Refining a minibinder against a Paenibacillus resolvase domain

The target is the resolvase N-terminal domain protein from Paenibacillus.

Target sequence: MSESVMIYVRVGTQEQAEQKLCNQISECKQFAEDNDKRVAVVYNDVISANRLGERFENILDEMKTQGIDELIIHHWSRISRNVKSVDEIDQMFREQGKFIISIAD

Starting binder: MLSLQEIIKAYVKFLKDIVEKNTQPDKDDLEDARAFLENVGEYGENEEYVEVKKYLKIIQKRYKKMQ

Here is the predicted structure of the unmutated complex.
Amino acid sequence: MSESVMIYVRVGTQEQAEQKLCNQISECKQFAEDNDKRVAVVYNDVISANRLGERFENILDEMKTQGIDELIIHHWSRISRNVKSVDEIDQMFREQGKFIISIAD
Amino acid sequence: MLSLQEIIKAYVKFLKDIVEKNTQPDKDDLEDARAFLENVGEYGENEEYVEVKKYLKIIQKRYKKMQ
């Protein structure tokens, strides 16, 4: 049985949002398929990075509820524009045995 | 484990990709680039800072050209 993953994608403005989100989702889904992972949930936001609030805390809670260990993102900038914030969020996930995977790496 | 240097390099790569794809940046791309310059600069004006500054100038010019 292949493992399940969640996907998170984000754009900061409504300008070209549908196309940009679609491209991110397509690339993240291709990455999941290439690694024999089933996509259980796709989360997407049209929101500025600095307005996300507790978004990743909520995603982490849902991952725990569904028993999913990996969150696929398009790029670390989808998490935050702030280096320290990315580090803190990554640590928060790891403390709960969850892993954020950036396809851009 | 994700290091601070890996995050910084990821930011550089993100902006490099925007520049190389020669796509029209939107306001969010410009705001990202400005924020990355400030954030990378907090860790010194090294090669990554210089690269981000270069890419920001290109993105700024493209954004203004279409306004």
């Amino acid at each position: 049985m292949s493992e399940s993953v969640m996907i998170y994608v984000r754009v900061g403005t409504q300008e070209q949002a549908e196309q940009k989100l679609c491209n991110q989702i397509s690339e993240c889904k291709q990455f999941a398929e290439d690694n024999d992972k089933r996509v259980a949930v796709v989360y997407n936001d049209v929101i500025s990075a600095n307005r996300l609030g507790e978004r990743f805390e909520n995603i982490l809670d849902e991952m725990k509820t569904q028993g999913i260990d990996e969150l696929i993102i398009h790029h670390w900038s989808r998490i935050s524009r702030n280096v320290k914030s990315v580090d803190e969020i990554d640590q928060m996930f790891r403390e709960q045995g969850k892993f954020i995977i950036s396809i851009a790496d | 484990m994700l290091s601070l240097q890996e995050i910084i390099k990821a930011y550089v790569k993100f902006l490099k990709d925007i520049v190389e794809k020669n796509t029209q940046p939107d306001k969010d791309d410009l705001e990202d680039a400005r924020a990355f310059l400030e954030n990378v600069g907090e860790y010194g004006e090294n090669e990554e800072y210089v690269e981000v500054k270069k890419y920001l100038k290109i993105i700024q010019k493209r954004y203004k050209k279409m306004q």

Every structure and binding outcome described here is a computational prediction rather than a measurement.

The first mutant carries Ile7→Ala in the binder's first helix, and predicted affinity falls sharply. Ile7 rests against target Val83, Val86 and Asp87, whereas the alanine version cannot be placed on the target with confidence. A methyl group is probably too small to cover this largely nonpolar patch. The starting design remains the incumbent, the best design so far.

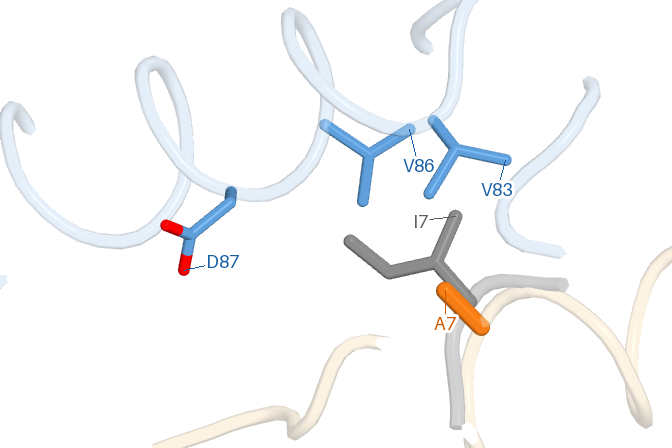
Ile7→Ala beside target Val83, Val86 and Asp87, with the old side chain gray, the new one orange and target residues blue. Dashes in these pictures mark polar contacts in a single prediction; the discussion ignores those that don't recur across predictions.

With Tyr11→His, also in the first helix, predicted binding is essentially unchanged. Tyrosine lies against target Ser77, Arg81, Asn82 and Val83 and hydrogen-bonds to the backbone of Ser80, Asn82 and Val83. Histidine touches target Trp76, Ser77 and Arg81 and bonds to the backbone of Ser80 and Arg81. Another polar ring can apparently do similar work, but the incumbent keeps tyrosine.

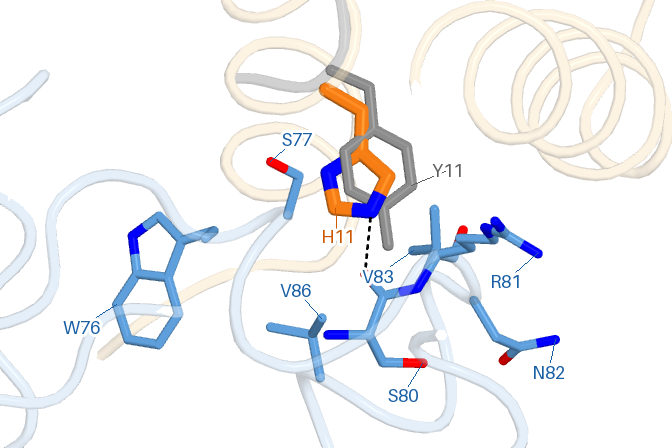
Tyr11→His among target Trp76, Ser77 and Ser80 to Val83.

Ala10→Ile is computed to be unfavorable. The binder's backbone hydrogen bond to target His75 survives, and isoleucine touches His75 as well as Trp76. Nearby, however, binder Ile7 loses target Asp87, and binder Tyr11 loses its bond to the target's Asn82 backbone. The branched side chain may nudge the first helix out of position, and it is not kept.

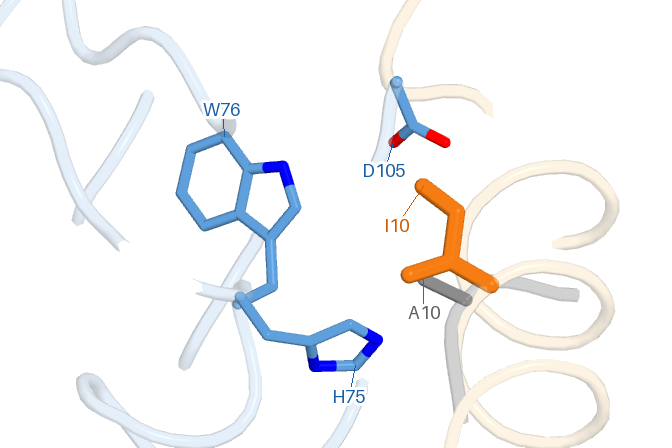
Ala10→Ile near target His75, Trp76 and Asp105.

Computed binding goes down steeply for Lys27→Trp/Asp28→Asn, in the binder's second helix. Lys27 only grazes target Glu15, but Asp28 hydrogen-bonds to the backbone of target Gly12 and forms a salt bridge with Arg81. The mutant has no reliable bound model. Either the lost charge or the added bulk could be responsible, and both edits are dropped.

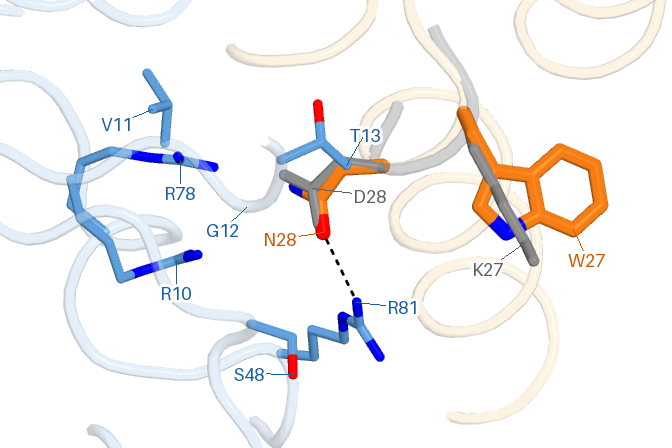
Lys27→Trp/Asp28→Asn with target Arg10 to Thr13, Arg78 and Arg81.

Phe36→Trp greatly reduces predicted binding. Phenylalanine sits on the second helix against target Ser77 and Arg81, and with tryptophan the placement of the binder becomes uncertain. The space may be too tight for the larger ring system, so Phe36 stays.

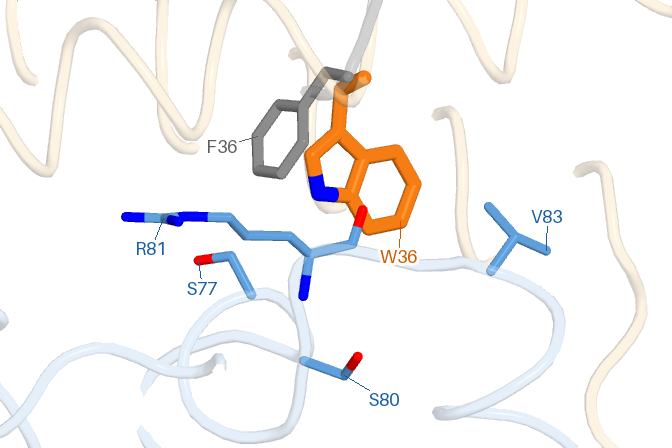
Phe36→Trp beside target Ser77, Ser80, Arg81 and Val83.

For Asp32→Asn, predicted affinity decreases sharply. From the second helix, aspartate forms salt bridges with target Arg78 and Arg81. Asparagine still touches Arg81 but makes neither bridge, and binder Asp28 also loses its bridge to that arginine. Because the two side chains are nearly the same shape, the result points to negative charge as the important property. The incumbent stands.

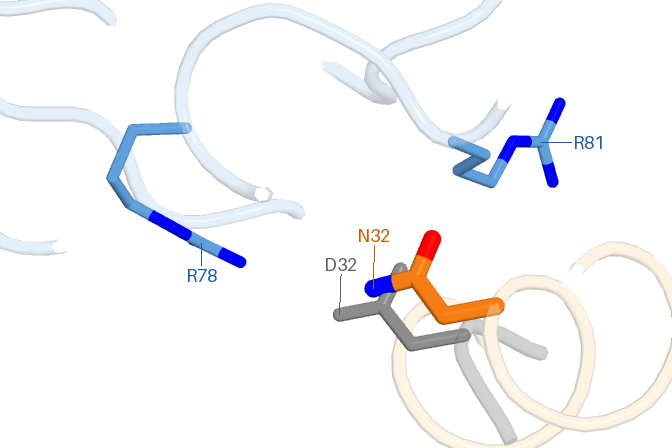
Asp32→Asn facing target Arg78 and Arg81.

Tyr11→Thr lowers computed binding. Threonine only brushes target His75, giving up the tyrosine's contacts and backbone hydrogen bonds around target Ser80 to Val83. Unlike histidine, it seems too short to reach that loop, even though it carries a hydroxyl. The edit is discarded.

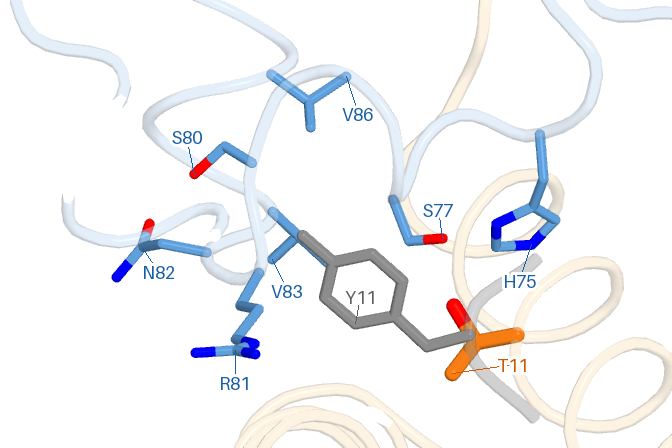
Tyr11→Thr with target His75, Ser77, Ser80 to Val83 and Val86.

Asp26→Ala/Phe36→Asn is computed to be strongly unfavorable. Asp26, in the loop between the binder's helices, hydrogen-bonds to target Thr13 and pairs with Lys20. Alanine can do neither, and asparagine removes the ring that meets target Ser77 and Arg81. No dependable complex emerges, the blame cannot be divided, and neither edit is kept.

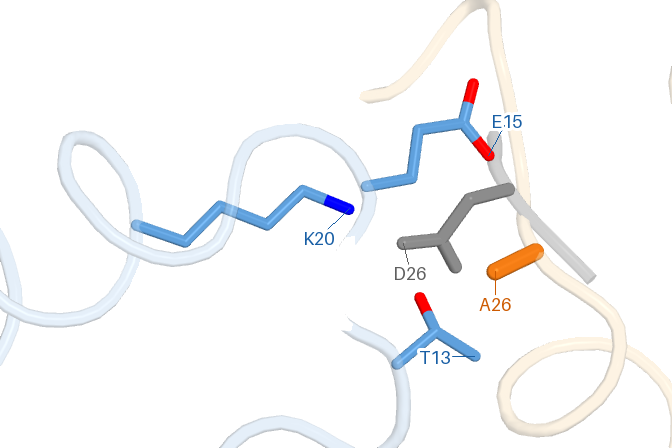
Asp26→Ala near target Thr13, Glu15 and Lys20.

Predicted affinity falls a long way with Asp26→Lys. Aspartate lies close to the like-charged target Glu15, so reversing its charge might look helpful. Yet lysine would also replace the salt bridge to target Lys20 with repulsion. That cost may dominate, though the bound model is too uncertain to show it. Asp26 stays.

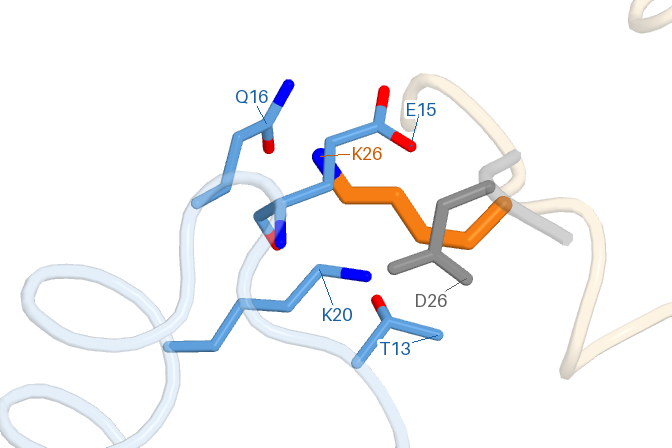
Asp26→Lys, laid onto the earlier design's pose, with target Thr13, Glu15, Gln16 and Lys20.

With Leu4→Tyr, predicted affinity rises. Leucine, near the start of the first helix, touches target Val83 and Asp87. Tyrosine keeps these contacts and extends to Lys84, although binder Asn39 loses a hydrogen bond to target Asn82. A broad ring with a polar tip plausibly suits a surface where valine sits among charged residues. This mutant becomes the incumbent.

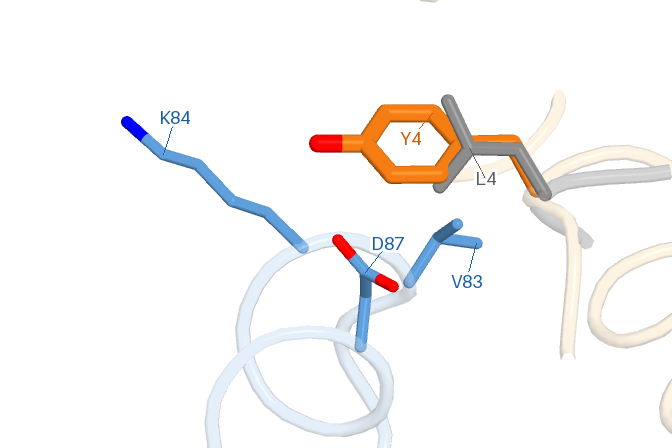
Leu4→Tyr against target Val83, Lys84 and Asp87.

Tyr4→Arg/Ile7→Leu sends computed binding far down. Arginine scarcely reaches target Val83 and gives up Lys84 and Asp87. Leucine keeps target Val83 and Val86 but trades Asp87 for Trp76, while binder Tyr43 loses Val83. Poorer coverage of this target helix is a likely cause, though neither edit is isolated. The incumbent retains Tyr4 and Ile7.

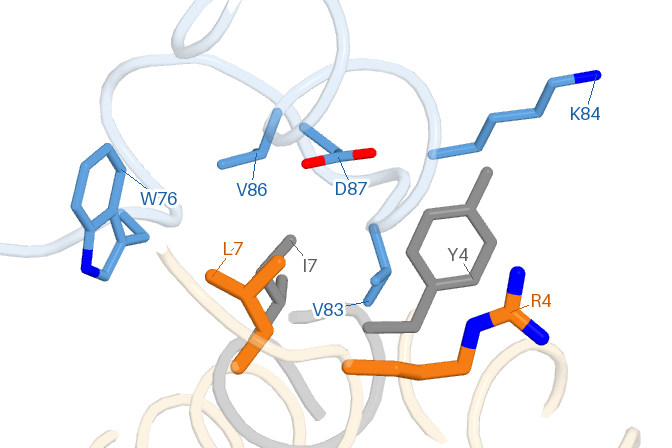
Tyr4→Arg/Ile7→Leu with target Trp76, Val83, Lys84, Val86 and Asp87.

For Glu31→Pro/Ala35→Trp, predicted binding is severely reduced. In the incumbent, Glu31 makes only marginal contact with target Arg81, and Ala35 sits against it. Proline could disrupt the second helix and tryptophan could crowd the arginine, but without a trustworthy complex these possibilities cannot be separated. Both edits are set aside.

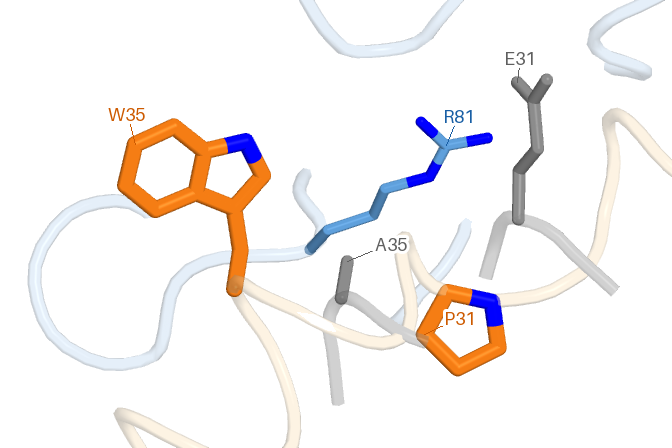
Glu31→Pro/Ala35→Trp, laid onto the earlier design's pose, beside target Arg81.

Tyr43→Leu brings a large decrease in predicted affinity. Tyrosine reaches from the second helix to target Val83, while leucine makes no consistent contact with the target. Being nonpolar is apparently not enough here, and the ring's reach may be what counts. Tyr43 is retained.

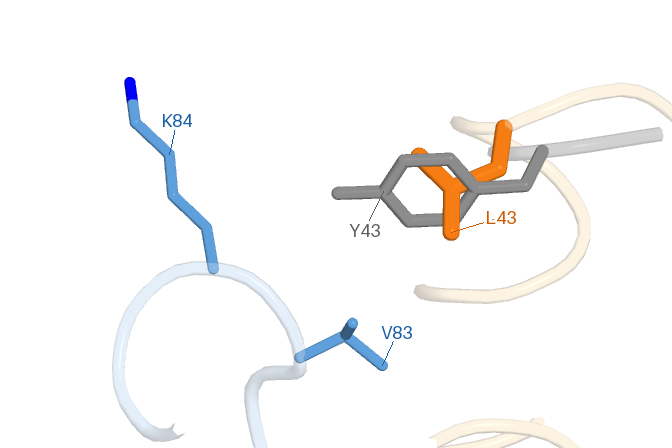
Tyr43→Leu near target Val83 and Lys84.

Predicted binding is improved by Ala10→Ser/Asp17→Glu, both in the first helix. Alanine's backbone bond to target His75 gives way to a serine that touches Trp76 and hydrogen-bonds to its backbone. Asp17 had no lasting contact, but the longer glutamate hydrogen-bonds to target His75. Binder Lys13 also gains a bond to the backbone of target Ala104. The added polar contacts may explain the gain, though neither edit can be credited alone. Both pass into the new incumbent.

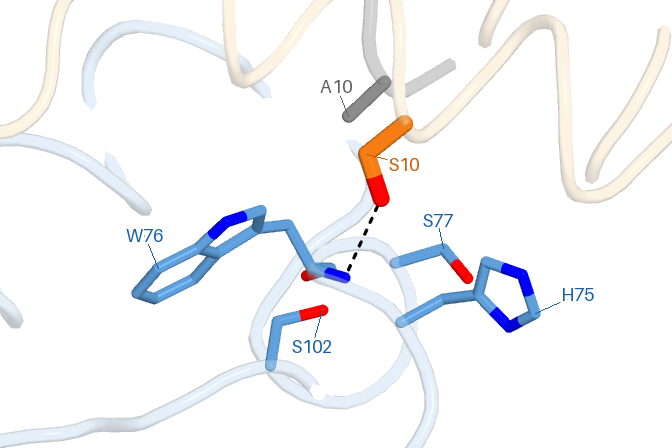
Ala10→Ser with target His75, Trp76, Ser77 and Ser102.

Tyr11→Glu makes predicted affinity fall steeply. Glutamate hydrogen-bonds to target Ser77 but loses the ring's contacts with Arg81 and Val83 and its bonds to the Ser80 and Asn82 backbone. Binder Tyr4 and Ile7 also slip off target Asp87. Together with the histidine and threonine mutants, this suggests that the site prefers a polar ring. Tyrosine stays.

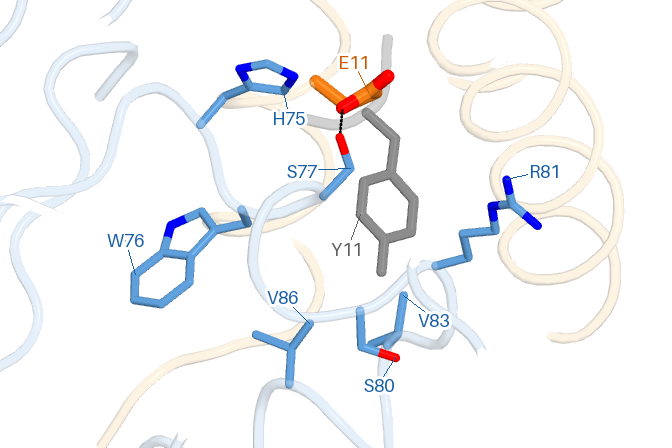
Tyr11→Glu among target His75 to Ser77, Ser80, Arg81, Val83 and Val86.

Computed binding goes up with Asp32→Glu. Glutamate preserves the salt bridges to target Arg78 and Arg81 and adds one to Arg10, although binder Asp28 gives up its bridge to Arg81. The extra methylene seems to carry the same charge farther into the arginine cluster. This mutant takes over as the incumbent.

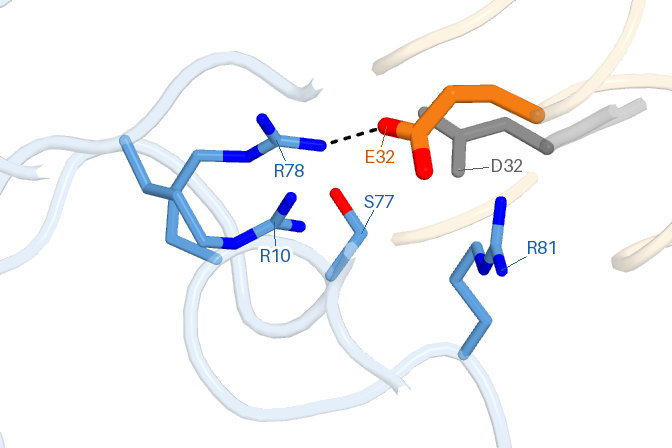
Asp32→Glu facing target Arg10, Ser77, Arg78 and Arg81.

Glu32→Ile is computed to be highly unfavorable. Isoleucine touches target Ser77 and Arg81, but the salt bridges vanish, and binder Ser10 and Tyr11 lose bonds to the target backbone. As with asparagine, contact without charge appears to be a poor substitute. Glu32 is kept.

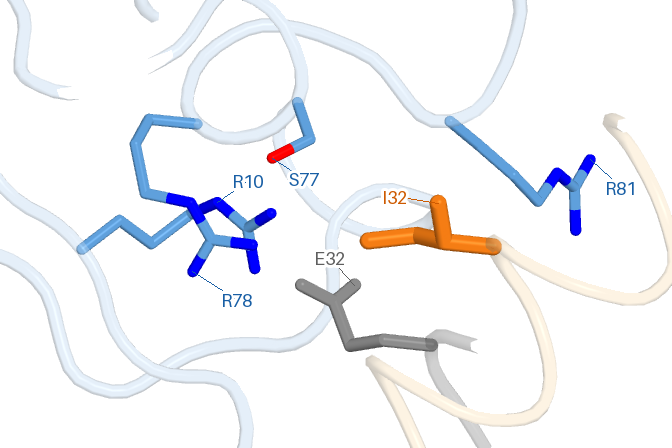
Glu32→Ile beside target Arg10, Ser77, Arg78 and Arg81.

The best design overall is therefore the last incumbent, carrying Leu4→Tyr/Ala10→Ser/Asp17→Glu/Asp32→Glu. Its interface is modelled with confidence, and its predicted binding is far better than that of the starting design.

Final binder: MLSYQEIIKSYVKFLKEIVEKNTQPDKDDLEEARAFLENVGEYGENEEYVEVKKYLKIIQKRYKKMQ

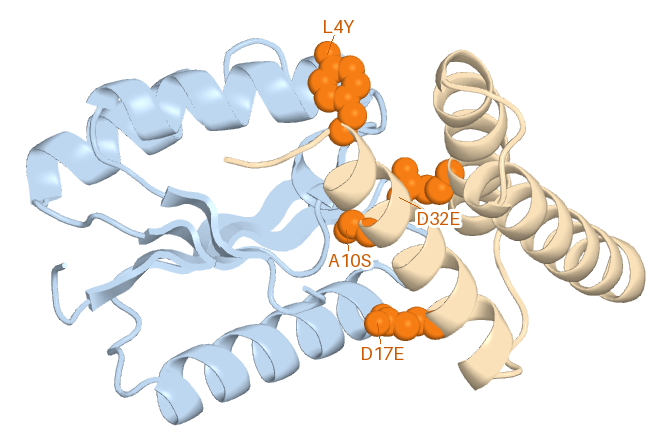
The final complex, with the target pale blue, the binder pale orange and the side chains that differ from the start as orange spheres.

Against this target, the predictions favor a binder that covers the patch around target Val83 and supplies negative charge to the nearby basic residues. The patch is best served by tyrosine at binder positions 4 and 43 and isoleucine at 7. Binder position 11 needs a ring that can hydrogen-bond to the target loop around Ser80, either tyrosine or histidine, and position 36 prefers phenylalanine to tryptophan. Binder position 32 needs an acid, preferably glutamate, to engage target Arg10, Arg78 and Arg81, while Asp26 is worth keeping opposite target Lys20. Binder Ser10 and Glu17 are favored as a pair beside target Trp76 and His75.

The predictions argue against shrinking binder position 7, removing the ring at 11 or 43, adding bulk at 10 or 36, neutralizing 32 or making 26 positive. The edits at binder positions 27, 28, 31 and 35 fare badly but are tested only in pairs, so their individual requirements remain open.